Mutational analysis of a nanobody against a plasmid maintenance system killer protein

The target is a bacterial plasmid maintenance system killer protein, or possibly one domain of it. The binding site is a largely helical surface with adjoining loop and strand residues, and the binder is a 121-residue nanobody (VHH).

Target sequence: MPQKYKDKRTAKFAAGDRVKKFQAFERQAYKRLEILEAAPNKESLIALPSNHFEALSGDRKGQYSIRINDKWRICFEWTETENRPFNIEIVDYH

Starting nanobody sequence: EVQLLESGGGLVQPGGSLRLSCAASGFTFSDTSMSWVRQAPGKGPEWVSGIGGYTGIIYYADSVKGRFTISRDNSKNTLYLQMNSLRAEDTAVYYCARGFRLSLPPESIYRGQGTLVTVSS

Predicted structure:
Amino acid sequence: MPQKYKDKRTAKFAAGDRVKKFQAFERQAYKRLEILEAAPNKESLIALPSNHFEALSGDRKGQYSIRINDKWRICFEWTETENRPFNIEIVDYH
Amino acid sequence: EVQLLESGGGLVQPGGSLRLSCAASGFTFSDTSMSWVRQAPGKGPEWVSGIGGYTGIIYYADSVKGRFTISRDNSKNTLYLQMNSLRAEDTAVYYCARGFRLSLPPESIYRGQGTLVTVSS
Repeated sequence: MPQKYKDKRTAKFAAGDRVKKFQAFERQAYKRLEILEAAPNKESLIALPSNHFEALSGDRKGQYSIRINDKWRICFEWTETENRPFNIEIVDYH
Repeated sequence: EVQLLESGGGLVQPGGSLRLSCAASGFTFSDTSMSWVRQAPGKGPEWVSGIGGYTGIIYYADSVKGRFTISRDNSKNTLYLQMNSLRAEDTAVYYCARGFRLSLPPESIYRGQGTLVTVSS
């Protein structure tokens, strides 16, 4: 069942609330989230080099990511029928 | 306290133009993504346009693309919607809201009173 945000912390942050864990990079995180939310299709995300778009594997097979910084990424799934991201999550990747 | 005050609506003939304004206070406007949402009589809210706080990315619903222009003046804490080539189906109460393209909760949409745009011949 698709939901917009995968976890409560990401949903809270996206609504404009301060999230302590994201404080050090919140400007970068908001910029990347705006790019994700505005994307007309998955191809536009792939075409922007700064996204460093990846199709994930292993435990995250079926997910994609775009990069916030060296450690943090936005992970998400993509609905082809509506051309929209869902299960969006800000994840520490190291 | 977050406040959003919409203005600029009115009665206009088809093909006419209006410019809506949204005066914002109680938050850091320049960092905040903003949207225009409209609600026609007897219908649910329809997202019209948005502008990113950090990226400045602008997006429009297909129904208004090419006719409406969203803009902001961060020095005046004001969001704008220039509406050209107006049609009867543009008749609605227009609200500004914090947030971007994805669905917005009702409490963020109905923060202000809205401004009525009536397009009729």

Numbering is sequential along each chain and follows no antibody scheme. The site includes target residues from Lys4 to Arg18 and from Arg27 to Ala39, along with Arg84 and Pro85. All structures and outcomes are computed, and none is measured. A script chooses the mutations, and each mutant is made from and compared with the best design so far.

1. With phenylalanine in place of Arg101 in CDR3, the target is predicted to be bound better than by the starting design. The arginine hydrogen-bonds to the backbone of target Ala38 and Ala39 but lies near target Arg84, another positive charge. Phenylalanine instead rests against target Lys4, which binder Leu102 releases. Relief of charge repulsion may outweigh the lost hydrogen bonds. The mutation is kept.

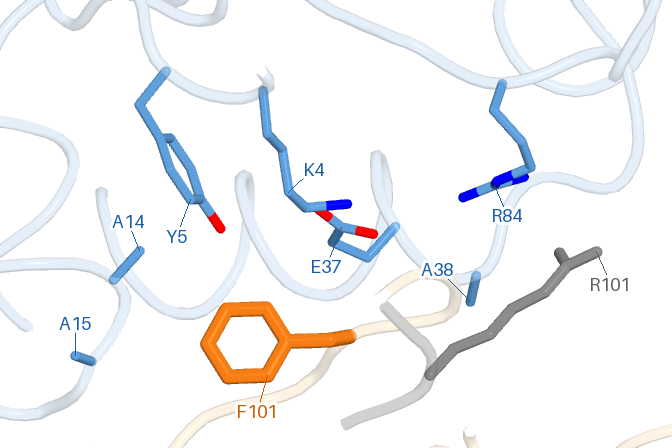
Phenylalanine (orange) in place of Arg101 (gray), with target residues including Lys4, Glu37, Ala38 and Arg84 in blue. These views use one predicted model apiece and draw its polar contacts as dashes; the description keeps to bonds found in a majority of the models.

2. The change is aspartate in place of Pro105 in CDR3, and the predicted hold on the target is about the same. Neither residue makes a lasting target contact, which probably explains the indifference. Pro105 stays.

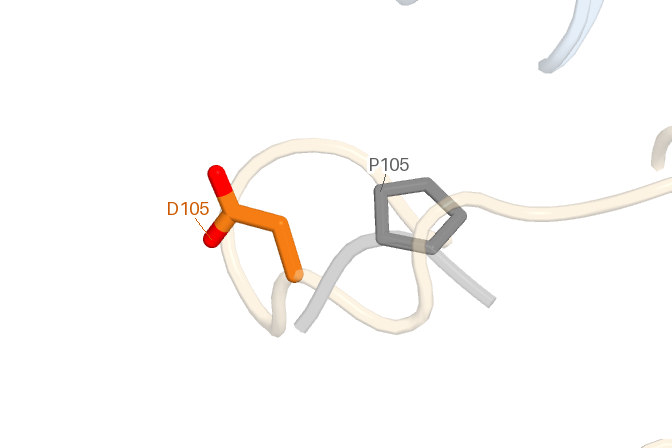
Aspartate in place of Pro105, with the old binder laid onto the new pose and no target residue near enough to draw.

3. Leucine in place of Ile57 and asparagine in place of Tyr59 in CDR2, with glutamine in place of Leu102 in CDR3, bring a predicted gain in complex formation. Leu57 covers target Ile35 and Ala38 as isoleucine does, and Asn59 settles against Ala38, which tyrosine only grazes. Gln102 gives up leucine's packing against target Glu37 and merely brushes target Lys4. This mutant alone cannot apportion the credit. All three mutations are carried forward.

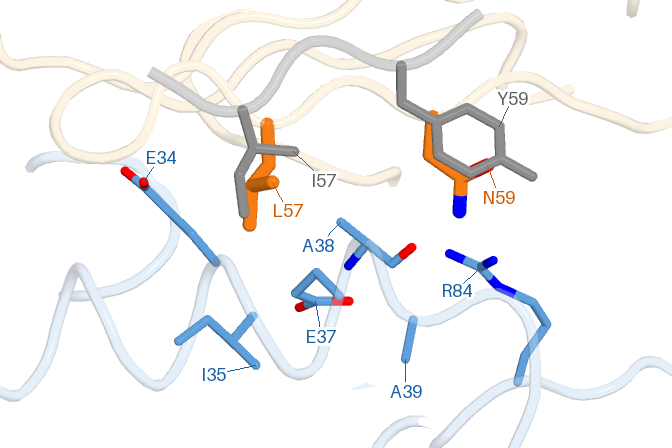
Leucine in place of Ile57 and asparagine in place of Tyr59, with target Glu34, Ile35, Ala38 and Arg84.

4. The mutant with valine in place of Arg98 in CDR3 has lower predicted affinity than the best design so far. Arginine forms a salt bridge with target Asp17, hydrogen-bonds to the backbone of target Ala15 and lies against target Gly16. Short, nonpolar valine can supply neither polar interaction and scarcely reaches Ala15 and Gly16, which likely accounts for the loss. Arg98 stays.

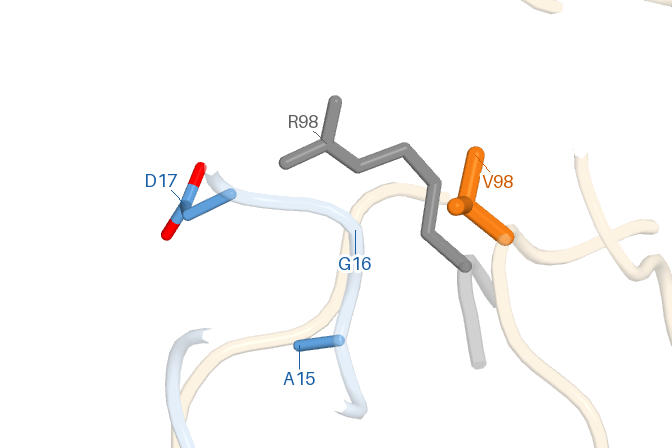
Valine in place of Arg98, with target Ala15, Gly16 and Asp17.

5. In terms of predicted binding, aspartate in place of Phe100 in CDR3 is a large step backward. The phenyl ring lies across target Glu34, Glu37 and Ala38, whereas aspartate only skims target Lys4 and Glu37. Lost packing and a negative charge near glutamates are plausible causes. A new hydrogen bond from binder Arg98 to the backbone of target Gly16 does not compensate, and the mutation is dropped.

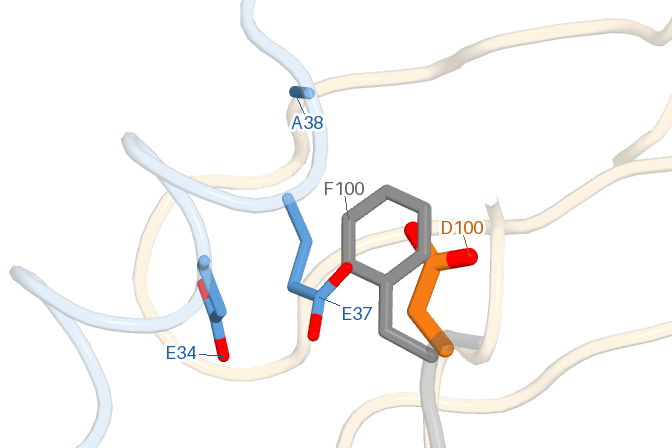
Aspartate in place of Phe100, with target Glu34, Glu37 and Ala38.

6. With phenylalanine in place of Tyr54 in CDR2, the modelled association seems to deteriorate. Both rings sit against target Arg27, Tyr30 and Lys31, and both residues hydrogen-bond through their backbone to target Glu34. The contacts do not explain why the hydroxyl matters. Tyr54 is retained.

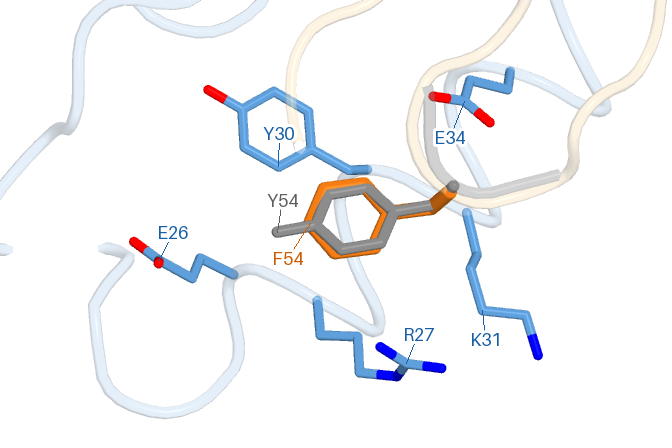
Phenylalanine in place of Tyr54, with target Arg27, Tyr30, Lys31 and Glu34.

7. Following the introduction of tryptophan in place of Arg98, the target is predicted to be bound far worse. The indole still meets target Gly16, but the salt bridge to target Asp17 and the hydrogen bond to target Ala15 disappear, and the binder shifts on the target. Bulk apparently cannot substitute for arginine's charge and hydrogen bonding. The mutant is discarded.

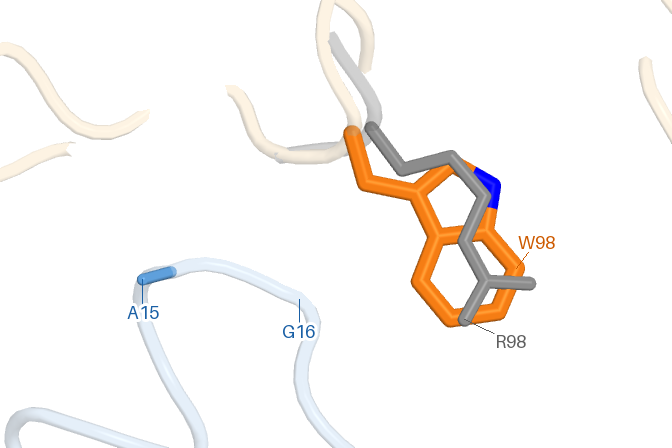
Tryptophan in place of Arg98, with target Ala15 and Gly16 and the old binder laid onto the new pose.

8. The changes are histidine in place of Arg98, glutamine in place of Phe100 and tyrosine in place of Phe101, and the predicted hold is far looser. In the best design so far, these CDR3 positions respectively pair with target Asp17, cover the target helix around Glu37 and touch target Lys4. The mutant cannot be placed reliably on the target, so its contacts are unknown and no single mutation can be blamed. None is kept.

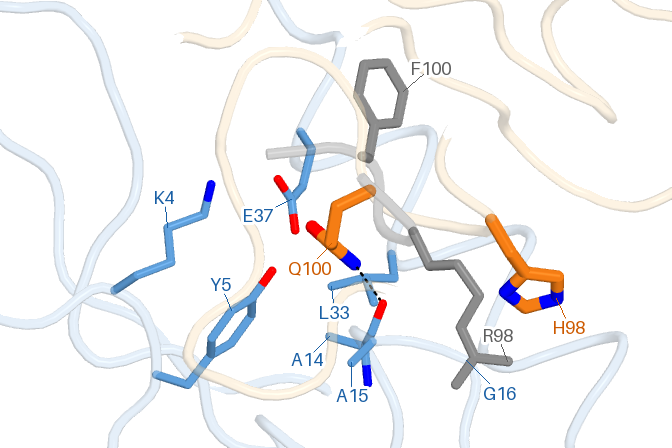
Glutamine in place of Phe100 and histidine in place of Arg98, with target Lys4, Ala15, Gly16 and Glu37.

9. Tyrosine in place of Gly53 in CDR2, with serine in place of Arg98 and histidine in place of Phe101 in CDR3, brings a large predicted loss in complex formation. The original residues provide, in turn, a backbone hydrogen bond to target Glu34, the salt bridge to target Asp17 and packing against target Lys4. No dependable arrangement of the complex emerges, and the three effects cannot be separated. The mutant is set aside.

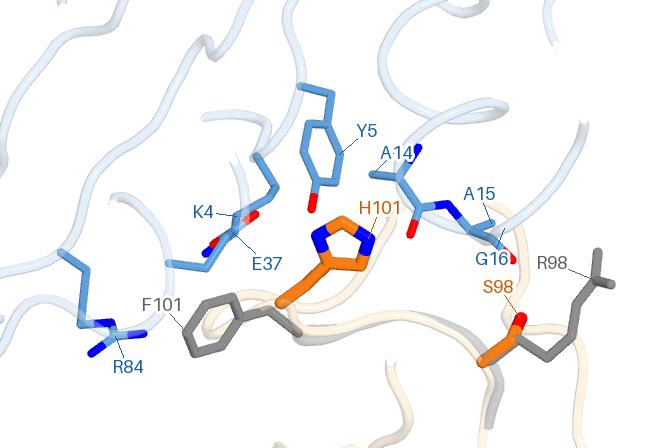
Histidine in place of Phe101 and serine in place of Arg98, laid onto the earlier design's pose, with target Lys4, Ala15, Gly16 and Arg84.

10. The mutant with leucine in place of Gln102 has higher predicted affinity than the best design so far. Either side chain only brushes target Lys4, so the contacts offer no explanation. This return to the starting residue suggests that mutant 3 owes its gain to one or both CDR2 mutations. Leu102 is carried forward.

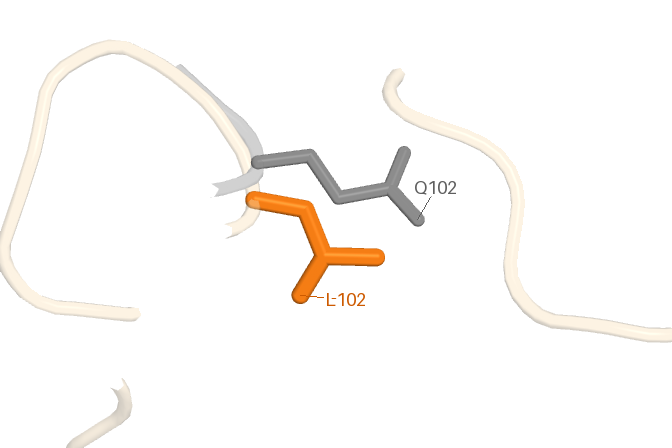
Leucine in place of Gln102, with no target residue near enough to draw.

11. In terms of predicted binding, arginine in place of Phe101 is a large step backward. Phenylalanine now nestles against target Lys4, Glu37 and Arg84. Arginine makes a backbone hydrogen bond to Lys4 but presses its positive charge against Arg84, and the salt bridge between binder Asp31 and target Arg18 is lost. As in mutant 1, repulsion from Arg84 is a reasonable inference. Phe101 stays.

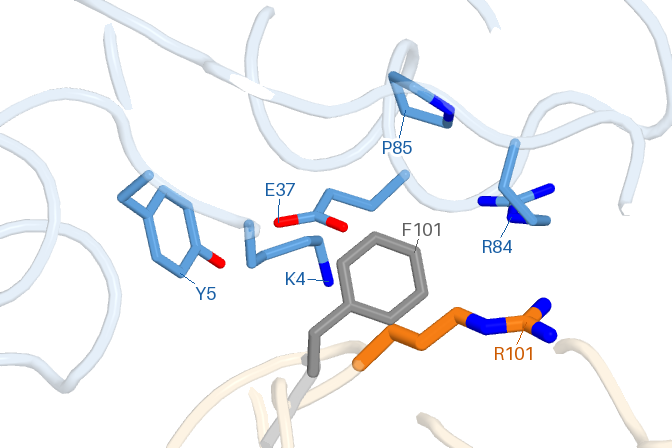
Arginine in place of Phe101, with target Lys4, Glu37, Arg84 and Pro85.

12. With aspartate in place of Glu107 in CDR3, the modelled association seems to improve. Glutamate makes only glancing contact with target Lys8, and aspartate, equally charged but one methylene shorter, has no persistent target contact. Binder Leu104, however, comes to rest on target Ala11, so the benefit may arise indirectly from how the loop sits. The mutation is kept.

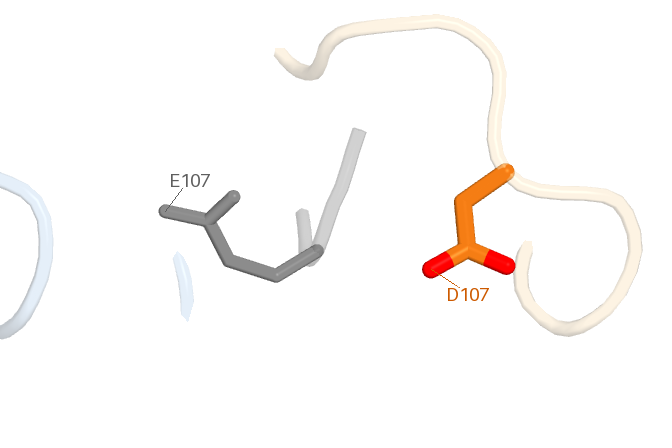
Aspartate in place of Glu107, with the old binder laid onto the new pose and no target residue near enough to draw.

13. Following the introduction of asparagine in place of Gly52 in CDR2, the target is predicted to be bound far worse. Glycine lightly touches target Glu34, and the mutant has no trustworthy placement. An added side chain may crowd or reshape the loop whose next residues hydrogen-bond to Glu34. Gly52 is retained.

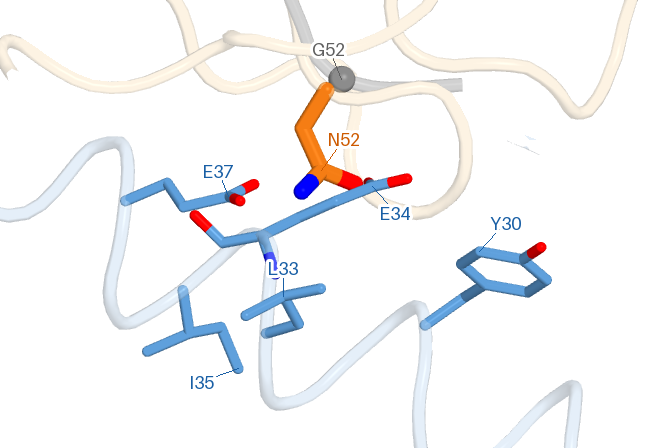
Asparagine in place of Gly52, laid onto the earlier design's pose, with target Tyr30, Glu34, Ile35 and Glu37.

14. The changes are tyrosine in place of Asn59, arginine in place of Phe101 and alanine in place of Leu104, and the predicted hold is far looser. Position 59 loses target Ala38, and position 104 loses target Ala11. Arg101 forms hydrogen bonds with target Lys4 and Glu37, but lacks phenylalanine's contact with target Pro85 and again abuts target Arg84. Binder Trp47 and Ser103 also part from target Arg84 and Tyr5, respectively. Arg101 is harmful alone in mutant 11, but the share of the other mutations is unknown. None is kept.

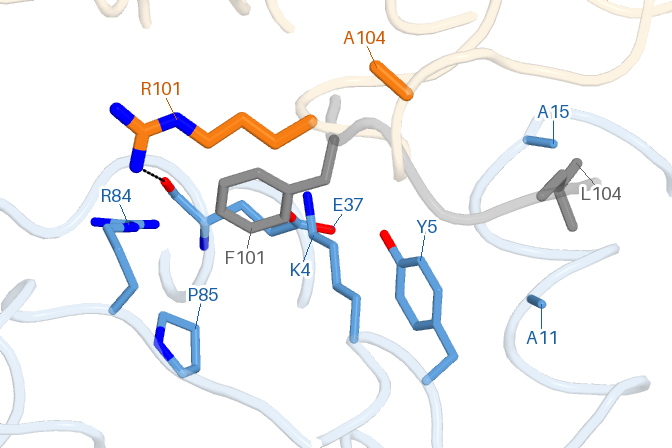
Arginine in place of Phe101 and alanine in place of Leu104, with target Lys4, Ala11, Glu37 and Arg84.

15. Tyrosine in place of Arg98 brings a large predicted loss in complex formation. Arginine here hydrogen-bonds to the backbone of target Ala15 and Gly16 while pairing with target Asp17. The mutant yields no reliable complex, consistent with a need for a long, positive side chain that valine and tryptophan also fail to meet. Arg98 stays.

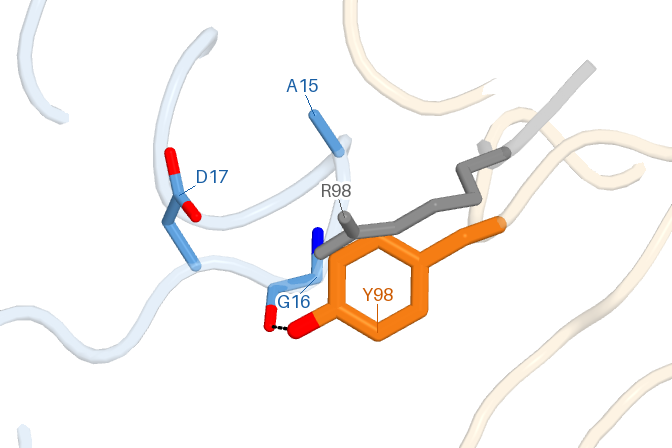
Tyrosine in place of Arg98, with target Ala15, Gly16 and Asp17.

16. The mutant with isoleucine in place of Leu57 has far lower predicted affinity. Both isomers cover target Ile35 and Ala38, but binder Trp47, Phe101 and Ser103 lose their packing against target Arg84, Pro85 and Tyr5, respectively. Isoleucine branches closer to the backbone and may alter how the binder is seated. The result supports a contribution from Leu57 in mutant 3, and leucine is retained.

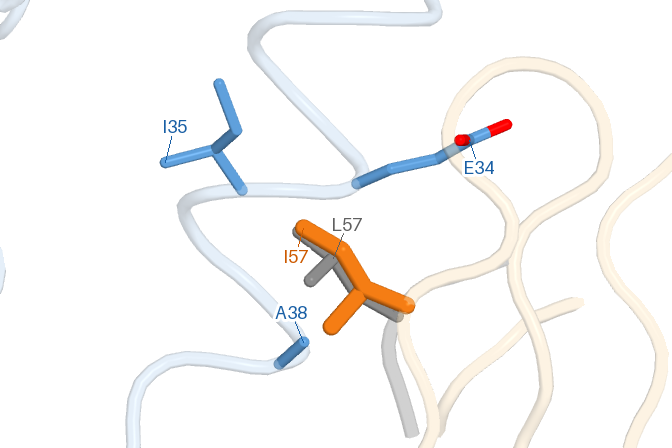
Isoleucine in place of Leu57, with target Glu34, Ile35 and Ala38.

17. In terms of predicted binding, arginine in place of Gly53 is a large step backward. The glycine backbone hydrogen-bonds to target Glu34, whereas the mutant's position on the target is uncertain. Although arginine complements the glutamate's charge, there may be no room for a large side chain, a reading compatible with the tyrosine in mutant 9. The mutation is dropped.

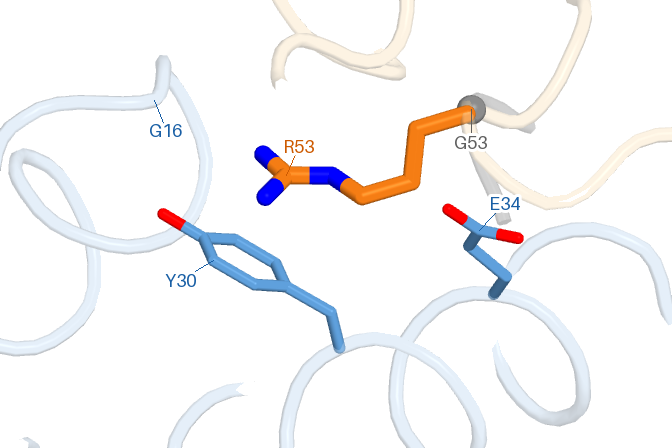
Arginine in place of Gly53, with target Gly16, Tyr30 and Glu34.

18. With aspartate in place of Tyr110 in CDR3, the modelled association seems to deteriorate. Tyrosine lies against target Ala15 and Asp17 and hydrogen-bonds to the latter. Aspartate keeps no stable contact, and binder Leu104 leaves target Ala11. A short, negative side chain is probably a poor partner for Asp17. Tyr110 stays.

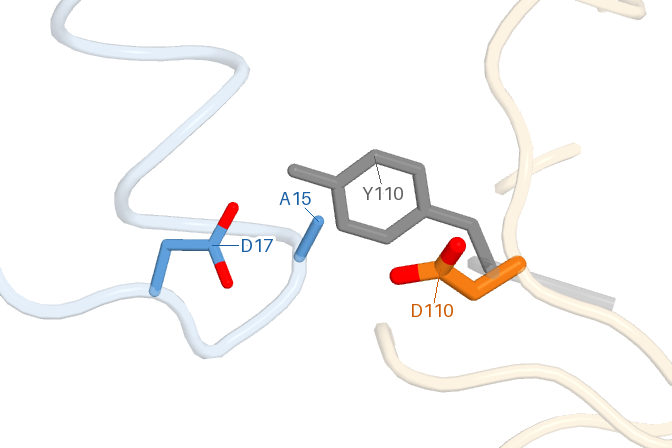
Aspartate in place of Tyr110, with target Ala15 and Asp17.

The best design overall is mutant 12, which has a confidently modelled interface and is predicted to bind far better than the starting nanobody. It differs from the start by Leu57, Asn59, Phe101 and Asp107.

Final nanobody sequence: EVQLLESGGGLVQPGGSLRLSCAASGFTFSDTSMSWVRQAPGKGPEWVSGIGGYTGLINYADSVKGRFTISRDNSKNTLYLQMNSLRAEDTAVYYCARGFFLSLPPDSIYRGQGTLVTVSS

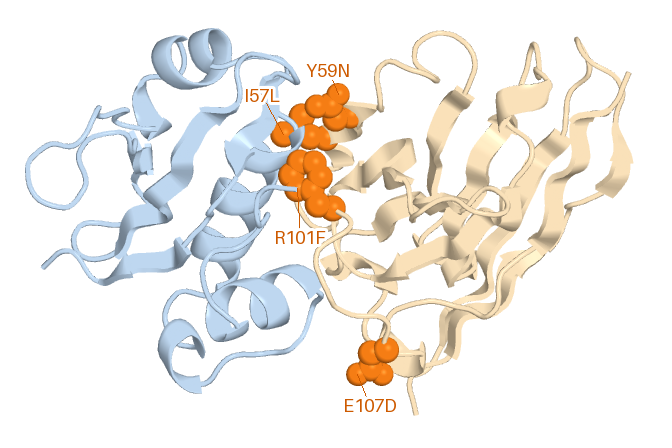
The whole final complex, with the target pale blue, the binder pale orange and the side chains that differ from the start as orange spheres.

The predictions favor a binder that surrounds target Glu34 with hydrogen bonds, here from Ser33, the Thr55 side chain and the backbone of residues 53 to 55. They favor glycine at binder positions 52 and 53, tyrosine at 54 against target Arg27, Tyr30 and Lys31, and leucine at 57 over target Ile35 and Ala38. Binder Asn59 also meets Ala38 but is never tested alone.

In CDR3, the predictions favor arginine at 98 and tyrosine at 110 as partners for target Asp17, phenylalanine at 100 over target Glu37 and Ala38, and an uncharged phenyl ring at 101 among target Lys4, Glu37, Arg84 and Pro85. Binder Leu102 and Asp107 are preferred despite little direct contact. The predictions disfavor positive charge at 101, aspartate at 100 or 110, neutral replacements for Arg98 and larger residues at the two glycines. Even conservative exchanges at 54 and 57 weaken predicted binding while leaving the local contacts intact.